# Shaping a nanobody against FliT

The target was the flagellar biosynthesis protein FliT from Lonsdalea: MEASKSVLACYQQILELSDRMLALAKKTKWAELIEVEQLYLEAVGLLPGLIEYNNKVSSVEQRRIKQCLDTILENETLITQLLESRMNELRGLIGQSVRQQSVNAAYHKFADGDSMLPGGGKE

The starting nanobody, numbered sequentially along its chain, was: QVQLQESGGGLVQAGGSLRLSCAASGSTTRWIDQGWYRQAPGKQRELVAVINRAVIFTADSVKGRFTISRDNAKNTVYLQMDSLRPEDTAVYYCNAMENRYADLLYWGQGTQVTVSS

The two are predicted to dock like this:
């Protein structure tokens, strides 16, 4: 009874994809990262079924799986940090746009002859 | 100990819709990956859809008809099933993997979906 794909091979594929994702995140290639993450998520999704059907994992394989998993989790941490930094950057840009609209609104109000300046009012 | 509870299965006519829910409970609820799987009689359990952060994978056989989503505030994963077909008949299981360690893999008990023609 030879299974087609081993649990170790699945972790090795996930590791390869996670390395590719980290490289893309470091190069700020976000669109390509999303494409590779689709492949990554598919591979991760196959893992539960493989684990359910494969209960024969040697001590050597367990150690190799752990090494793969440790690196996979480290890569995900770094990718997440890079994504969070990008999201914070975008939030800052959105905040700047809102402040610019408020300045434009204040300028328009001032141009219409509102005499309450500076800090004097909102009317 | 983490517990997963599926709900929302039942009998539905072809072309109909169902929404499955999977509520998670337990002291460790930070999920990396959550998914839906199905097992038809005499077949192996197959991946239907899985979600990680905001990225989603959906199997080709159900793409465009099934949508996975997650509500982190309710610690619940959903599977919206539209345009159902008799071949979608199966027991549907939710799954959660907390750090991709094999011993942190959690399955629900399953919910039956039966689609009549």
């Amino acid at each position: 009874m030879e299974a087609s794909k081993s649990v170790l091979a699945c972790y090795q594929q996930i590791l390869e994809l996670s390395d590719r994702m980290l490289a893309l995140a470091k190069k700020t290639k976000w669109a390509e990262l999303i494409e590779v993450e689709q492949l990554y998520l598919e591979a991760v999704g196959l893992l539960p079924g493989l684990i359910e059907y494969n209960n024969k994992v040697s001590s050597v394989e367990q150690r190799r799986i752990k090494q793969c998993l440790d690196t996979i989790l480290e890569n995900e941490t770094l990718i997440t940090q890079l994504l969070e930094s990008r999201m914070n950057e975008l939030r800052g840009l959105i905040g700047q746009s809102v402040r610019q609209q408020s300045v434009n609104a204040a300028y328009h109000k001032f141009a219409d002859g509102d005499s309450m300046l500076p800090g004097g009012g909102k009317e | 100990q983490v517990q997963l509870q599926e709900s929302g299965g039942g009998l539905v006519q072809a072309g109909g819709s169902l929404r499955l829910s999977c509520a998670a409970s337990g002291s460790t609820t930070r999920w990396i990956d959550q998914g839906w799987y199905r097992q038809a009689p005499g077949k192996q359990r197959e991946l239907v859809a899985v979600i990680n952060r905001a990225v989603i994978f959906t199997a080709d056989s159900v793409k465009g008809r099934f949508t996975i989503s997650r509500d982190n505030a309710k610690n619940t994963v959903y599977l919206q099933m539209d345009s159902l077909r008799p071949e979608d008949t199966a027991v549907y299981y939710c799954n959660a993997m907390e750090n991709r360690y094999a011993d942190l893999l959690y399955w629900g008990q399953g919910t039956q979906v039966t689609v009549s023609s």

Every structure and binding outcome here was computed, and none was measured.

## The CDR3 loop

Let us begin with the replacement of Ala102 to Pro, in the binder's CDR3. The model suggested that it left affinity for the target higher than before. Alanine had only grazed target Tyr11 and Ile51, whereas proline settled against both and reached Ile65. Its ring probably filled this nonpolar patch better, and may also have steadied the loop. Pro102 was carried forward in the running best.

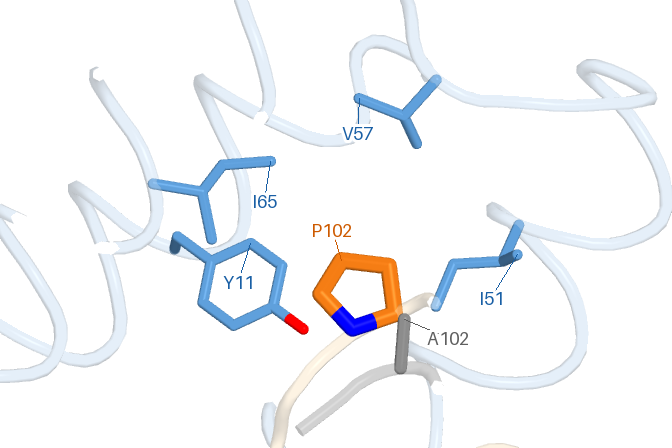
Binder Ala102 to Pro is shown with the old side chain gray, the new one orange, and target Tyr11, Ile51, Val57 and Ile65 blue. Only one of the repeated predictions is pictured each time, with dashes for its possible hydrogen bonds; a bond that most other predictions lack is treated as absent in the text.

## The target helix around Leu41 and Val44

The next step paired Asp33 to Val in CDR1 with Phe57 to Leu in CDR2. Carrying both, the binder was predicted to bind worse than the running best. Val33 added target Leu41 to its contact with Val44, and Leu57 lay against target Leu41 and Glu42, as phenylalanine had. But the binder shifted, and despite new polar contacts from CDR2, its Arg100 lost a backbone hydrogen bond to target Tyr11. We cannot blame either replacement alone, and neither was kept.

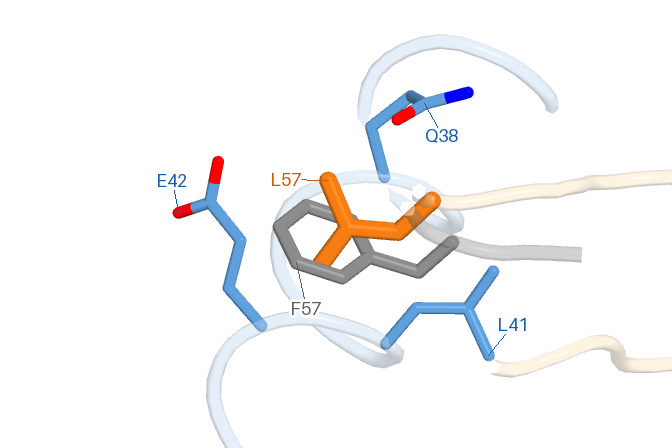
Binder Phe57 to Leu is shown beside target Gln38, Leu41 and Glu42.

Then Phe57 to Leu came with its neighbor, Ile56 to Ser. What happened to predicted binding was that it went down. Leu57 again met target Leu41 and Glu42, but Ser56 only brushed the surface, without the backbone hydrogen bond that Ile56 had made to target Gln38. The pair may have loosened this stretch of CDR2, and it was dropped.

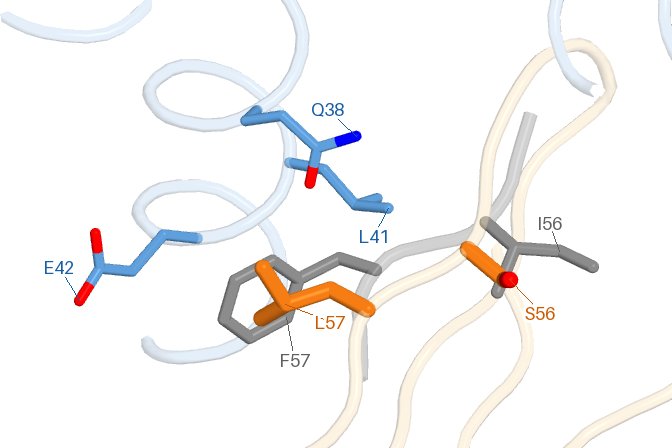
Binder Ile56 to Ser and Phe57 to Leu appear with target Gln38, Leu41 and Glu42.

Over in CDR3, a step combined Arg100 to Trp with Leu105 to Trp. There was reason to expect weaker binding. Arg100 had made hydrogen bonds to target Tyr11 and Tyr40 and a salt bridge to Glu76. Trp100 traded these for broad nonpolar contact, including target Ile14, Ile72 and Leu73, while Trp105 added target Leu47 to Pro48 and Ile51. Perhaps the extra contact could not repay the lost polar bonds, though either tryptophan could have been responsible. The running best stood.

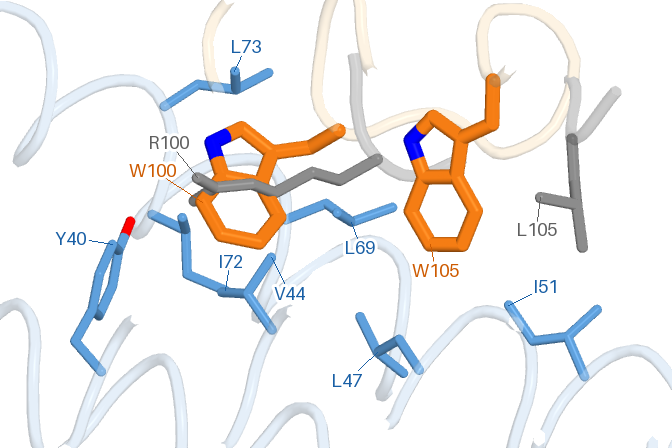
Binder Arg100 to Trp and Leu105 to Trp are shown among target Tyr40, Val44, Leu47, Ile51, Leu69, Ile72 and Leu73.

Now consider Asp33 to Leu together with Phe57 to Gly. In this binder, the pair sharply reduced predicted binding. Leu33 still touched target Val44, but glycine, having no side chain, gave up the ring's contact with target Leu41 and Glu42 and only skimmed the helix. The binder moved, and its backbone hydrogen bonds to target Gln38 and Tyr11 disappeared. Both replacements were discarded.

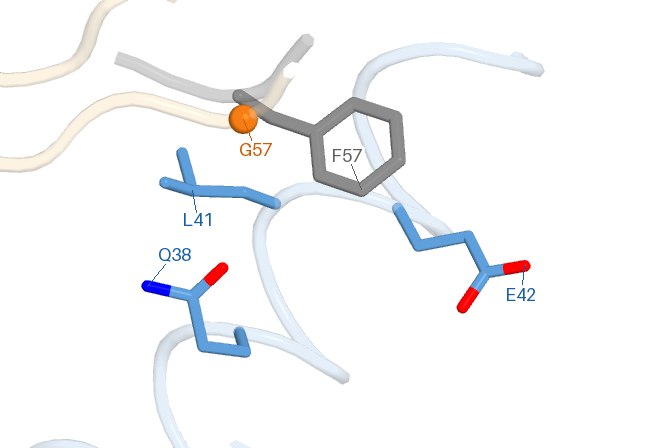
Binder Phe57 to Gly is shown facing target Gln38, Leu41 and Glu42.

What about Asp33 to Leu alone? The model suggested that it left affinity lower than before. Leucine touched target Gly45 as well as Val44, yet the binder again shifted, and its Arg100 lost the hydrogen bonds to target Tyr11 and Tyr40. Asp33, which stayed, may help seat the neighboring loops. And since this decline was smaller than the previous one, removing the Phe57 ring had probably done harm of its own.

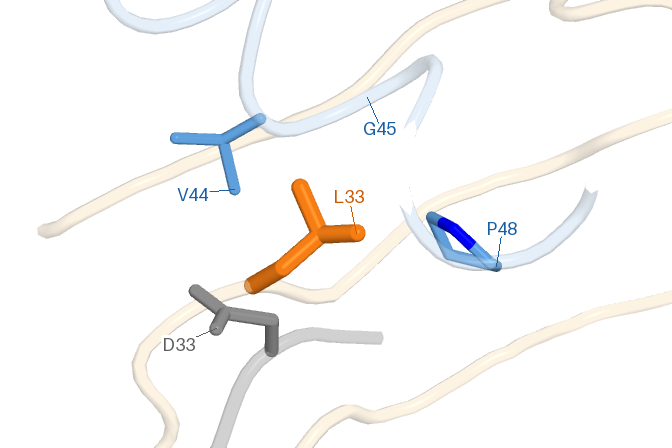
Binder Asp33 to Leu appears beside target Val44, Gly45 and Pro48.

## CDR2, CDR3 and the surfaces they face

The following step brought Val55 to Thr in CDR2 and Tyr101 to Leu in CDR3. Carrying these, the binder was predicted to bind better than the running best. Threonine, about the size of valine, preserved the contacts with target Glu37 and Leu41 and added a hydrogen bond to Glu37. Leu101 rested on target Leu69, as tyrosine had. The new bond is a tempting explanation, but neither replacement was tried alone. Both entered the running best.

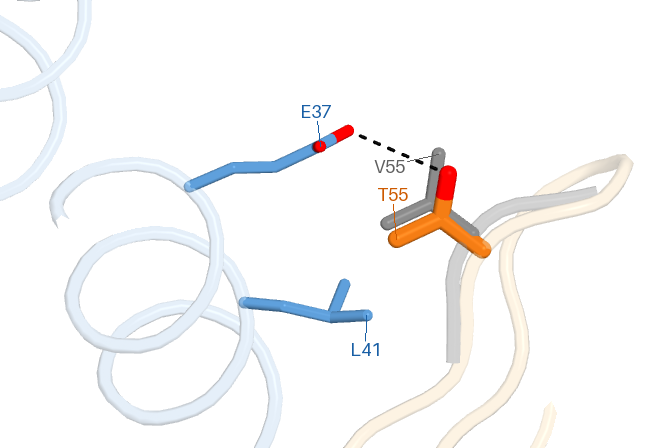
Binder Val55 to Thr is shown with target Glu37 and Leu41.

Next came Val50 to Phe in CDR2, with Pro102 to Val. What happened to computed binding was that it fell a long way. Phe50 added target Val44 to Leu41 and Gly45, but binder Asp33 lost its own contact with Val44, and binder Phe57 came away from Leu41. Val102 held target Tyr11 and Ile51 but missed Ile65. Crowding by the new ring, the loss of proline, or both could explain it. Neither replacement survived.

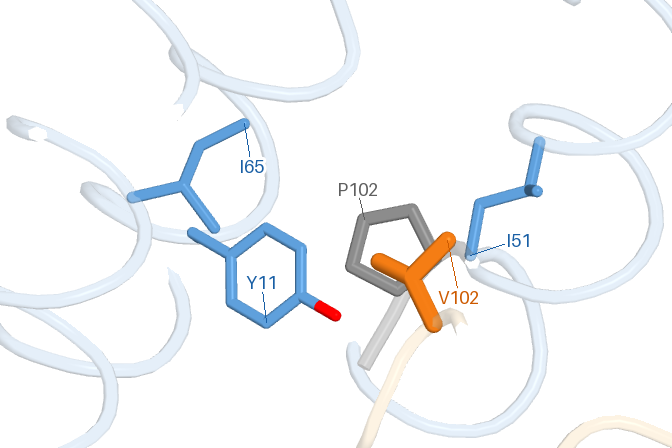
Binder Pro102 to Val is shown against target Tyr11, Ile51 and Ile65.

Back in CDR2, the step was Thr55 to Arg. There was reason to expect that it made binding stronger. Arginine still lay along target Glu37 and Leu41, but in place of threonine's hydrogen bond it formed salt bridges with target Glu37 and Glu76. A long side chain with a positive tip seems well suited to spanning those acidic groups. Arg55 joined the running best.

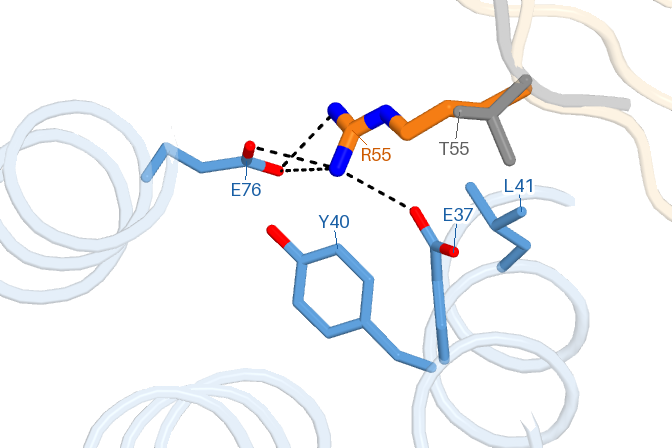
Binder Thr55 to Arg appears among target Glu37, Tyr40, Leu41 and Glu76.

Staying in CDR2, we come to Val50 to His with Phe57 to Tyr. In this binder, they did not appreciably alter predicted binding. His50 touched target Val44 as well as Gly45. Tyr57 kept target Leu41 and Glu42 and gained a hydrogen bond to Glu42, but let go of Gln38. So a new hydrogen bond did not guarantee a gain, although opposing effects may have cancelled. The pair was not kept.

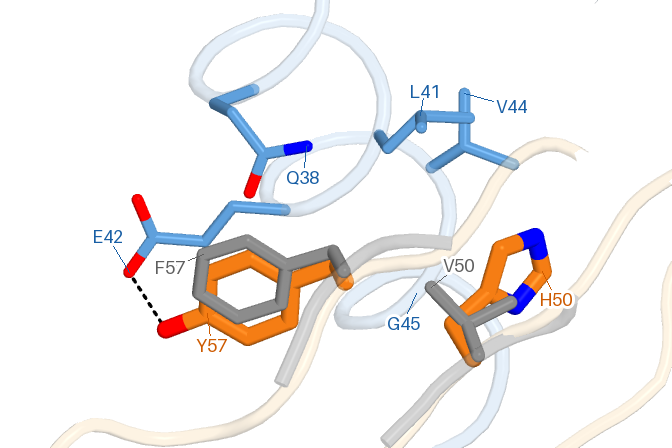
Binder Val50 to His and Phe57 to Tyr are shown along target Gln38, Leu41, Glu42, Val44 and Gly45.

## The patches around target Pro48 and Glu76

Now take Leu105 to Phe, in CDR3. The model suggested that affinity stayed about where it was. The ring added target Leu47 to leucine's contacts with Pro48 and Ile51, while the binder's framework Tyr37 lost hydrogen bonds to the backbone of target Leu46 and Gly49. It may have been an even trade, and Leu105 remained.

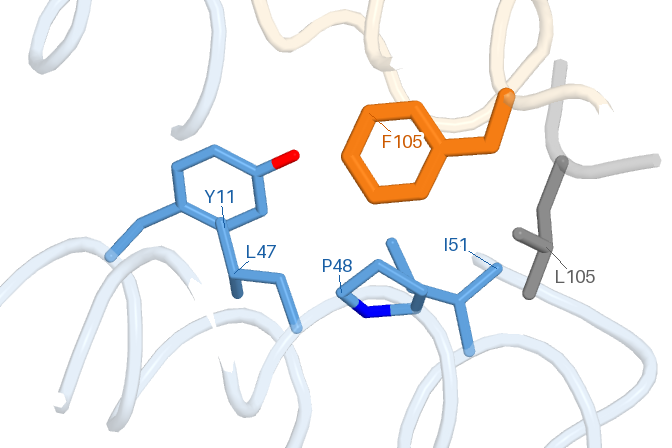
Binder Leu105 to Phe is shown near target Tyr11, Leu47, Pro48 and Ile51.

Carrying the next replacement, Arg53 to Leu in CDR2, the binder was predicted to bind much like the running best. Arginine had formed a salt bridge with target Glu76, and leucine found no lasting partner. That bridge apparently counted for little, perhaps because binder Arg55 and Arg100 already engaged the same glutamate. The running best was unchanged.

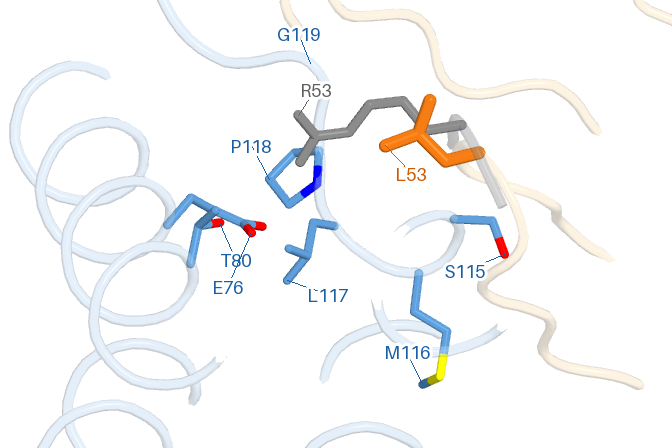
Binder Arg53 to Leu appears with target Glu76, Thr80 and the stretch from Ser115 through Gly119.

Then came Leu105 to Tyr. What happened to modelled binding was that it more or less stayed put. Tyrosine kept target Ile51, gave up Pro48 and made a hydrogen bond to Glu52. Binder Tyr37 again lost its bonds to the backbone of target Leu46 and Gly49, possibly offsetting the new one. The replacement was set aside.

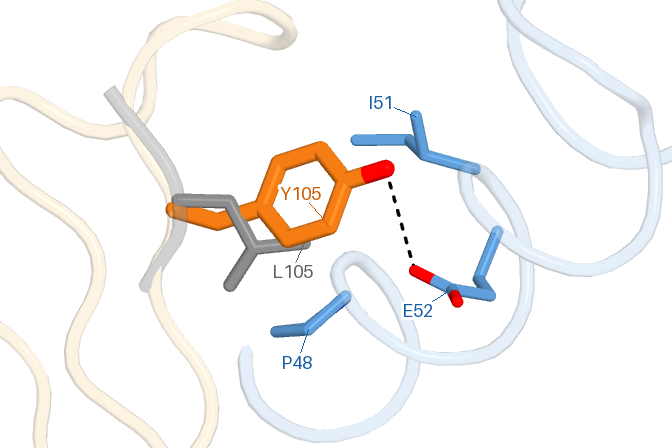
Binder Leu105 to Tyr is shown beside target Pro48, Ile51 and Glu52.

Another step reversed a charge in CDR3, with Arg100 to Asp. There was reason to expect far weaker binding. The short, acidic side chain made only glancing contact with target Leu69. Gone were the hydrogen bonds to target Tyr11 and Tyr40, the contact with Val44 and the salt bridge to Glu76, and the whole binder shifted. Both the reach and the charge of arginine probably mattered, and it stayed.

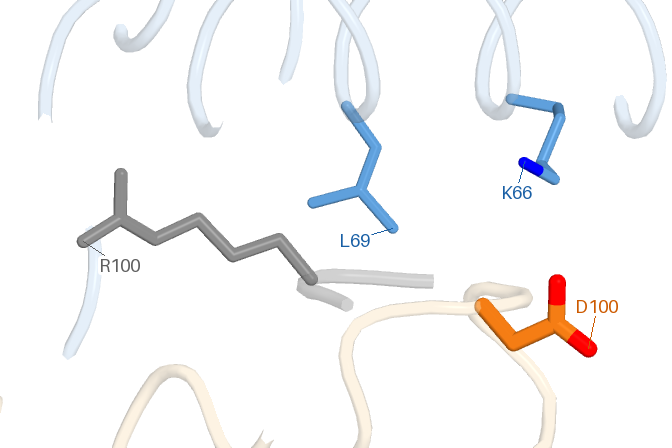
Binder Arg100 to Asp is shown near target Lys66 and Leu69, with the old binder laid onto the new pose.

We return to CDR2 for Arg53 to Lys. In this binder, the replacement made no real difference to predicted binding. Lysine preserved the charge but lost the salt bridge to target Glu76 and held no steady contact. As with leucine, this suggested that the bridge was dispensable. The running best kept Arg53.

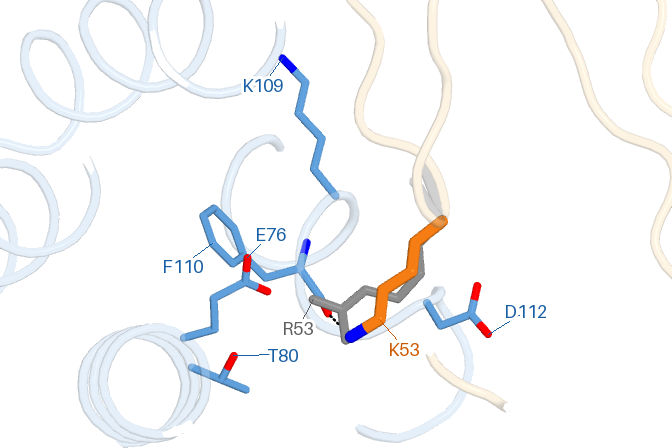
Binder Arg53 to Lys appears with target Glu76, Thr80, Lys109, Phe110 and Asp112.

In CDR1, the next step was Asp33 to Asn. The model suggested that it left affinity lower than before. Asparagine, similar in shape but uncharged, touched target Val44 just as aspartate had, so the local contact did not explain the result. Elsewhere, binder Trp31 lost target Leu73, binder Arg55 lost its bridge to target Glu76, and binder Arg100 came off Val44. That again hinted at an indirect role for Asp33, which was retained.

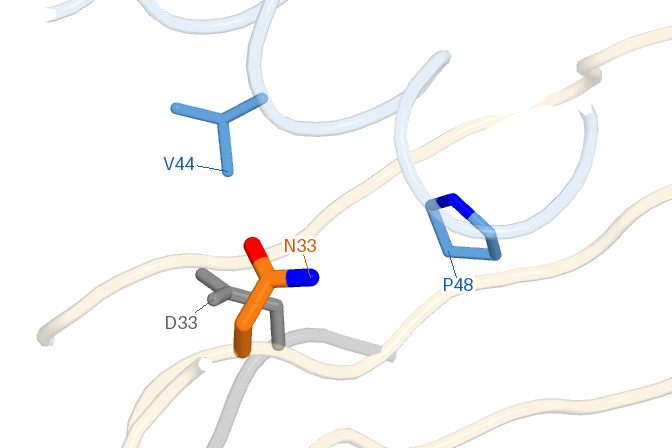
Binder Asp33 to Asn is shown next to target Val44 and Pro48.

Carrying Leu105 to Ile, the binder was expected to bind about like the running best. Isoleucine met the same target residues, Pro48 and Ile51, as one might guess for so similar a side chain. In the binder's framework, Arg45 gained a salt bridge to target Glu52, while Tyr37 lost some of its bonds to the target backbone. Leucine stayed.

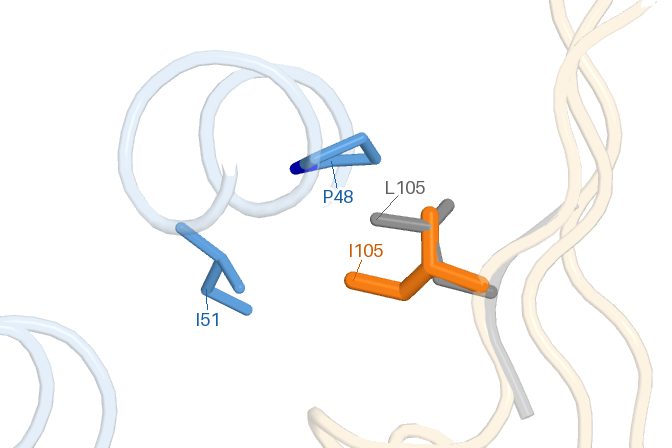
Binder Leu105 to Ile is shown against target Pro48 and Ile51.

And Arg55 to Glu, in CDR2? What happened to predicted binding was that it went down. Glutamate still touched target Leu41, but the salt bridges were gone and its negative charge sat close to that of target Glu37. Lost attraction and added repulsion were the likely causes, and the replacement was dropped.

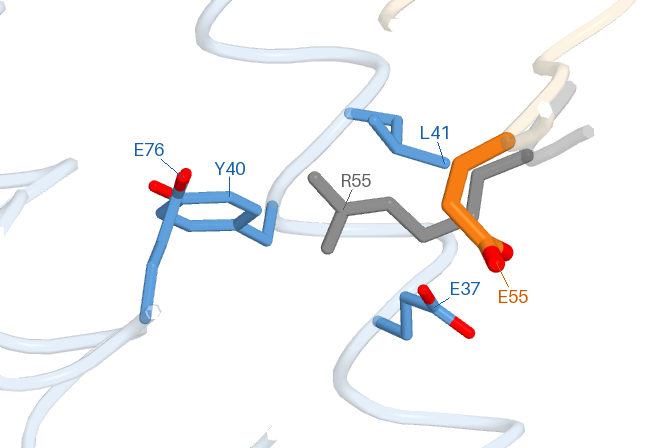
Binder Arg55 to Glu appears among target Glu37, Tyr40, Leu41 and Glu76.

## The whole interface

The best design overall carried Val55 to Arg (by way of Thr), Tyr101 to Leu and Ala102 to Pro. It was predicted to bind far better than the start, with a confidently modelled interface.

Its sequence was: QVQLQESGGGLVQAGGSLRLSCAASGSTTRWIDQGWYRQAPGKQRELVAVINRARIFTADSVKGRFTISRDNAKNTVYLQMDSLRPEDTAVYYCNAMENRLPDLLYWGQGTQVTVSS

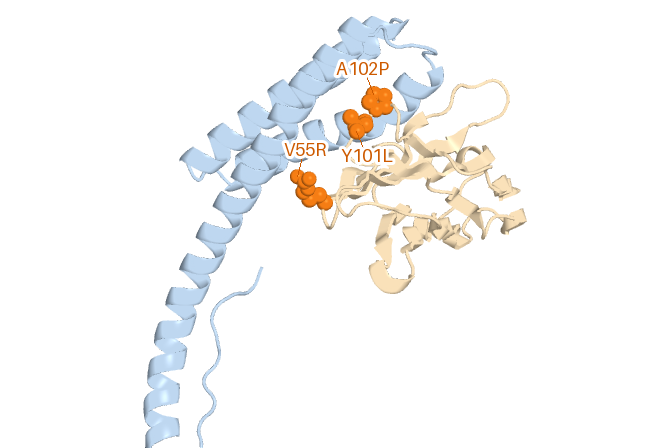
The whole final complex is shown with the target pale blue, the binder pale orange, and the side chains that differ from the start as orange spheres.

So what does FliT want from a binder? The predictions favored long, positive side chains at binder positions 55 and 100, with Arg55 spanning target Glu37 and Glu76, and Arg100 bonding to target Tyr11, Tyr40 and Glu76. They favored proline at 102 against target Tyr11, Ile51 and Ile65. Leu101 covered target Leu69, though its own contribution was never isolated.

Along the helix bearing target Leu41 and Val44, the predictions favored keeping binder Asp33 and, less certainly, Ile56 and an aromatic ring at 57. Framework Tyr37 and Trp107, never varied, completed the surface around target Pro48. Binder positions 53 and 105 tolerated every replacement tried, with no clear predicted gain.

The predictions argued against an acidic side chain at 55 or 100, against replacing Asp33 even with asparagine, and probably against stripping the side chain from 57. They also gave no support to bulk for its own sake, since no step that introduced a larger aromatic side chain improved computed binding.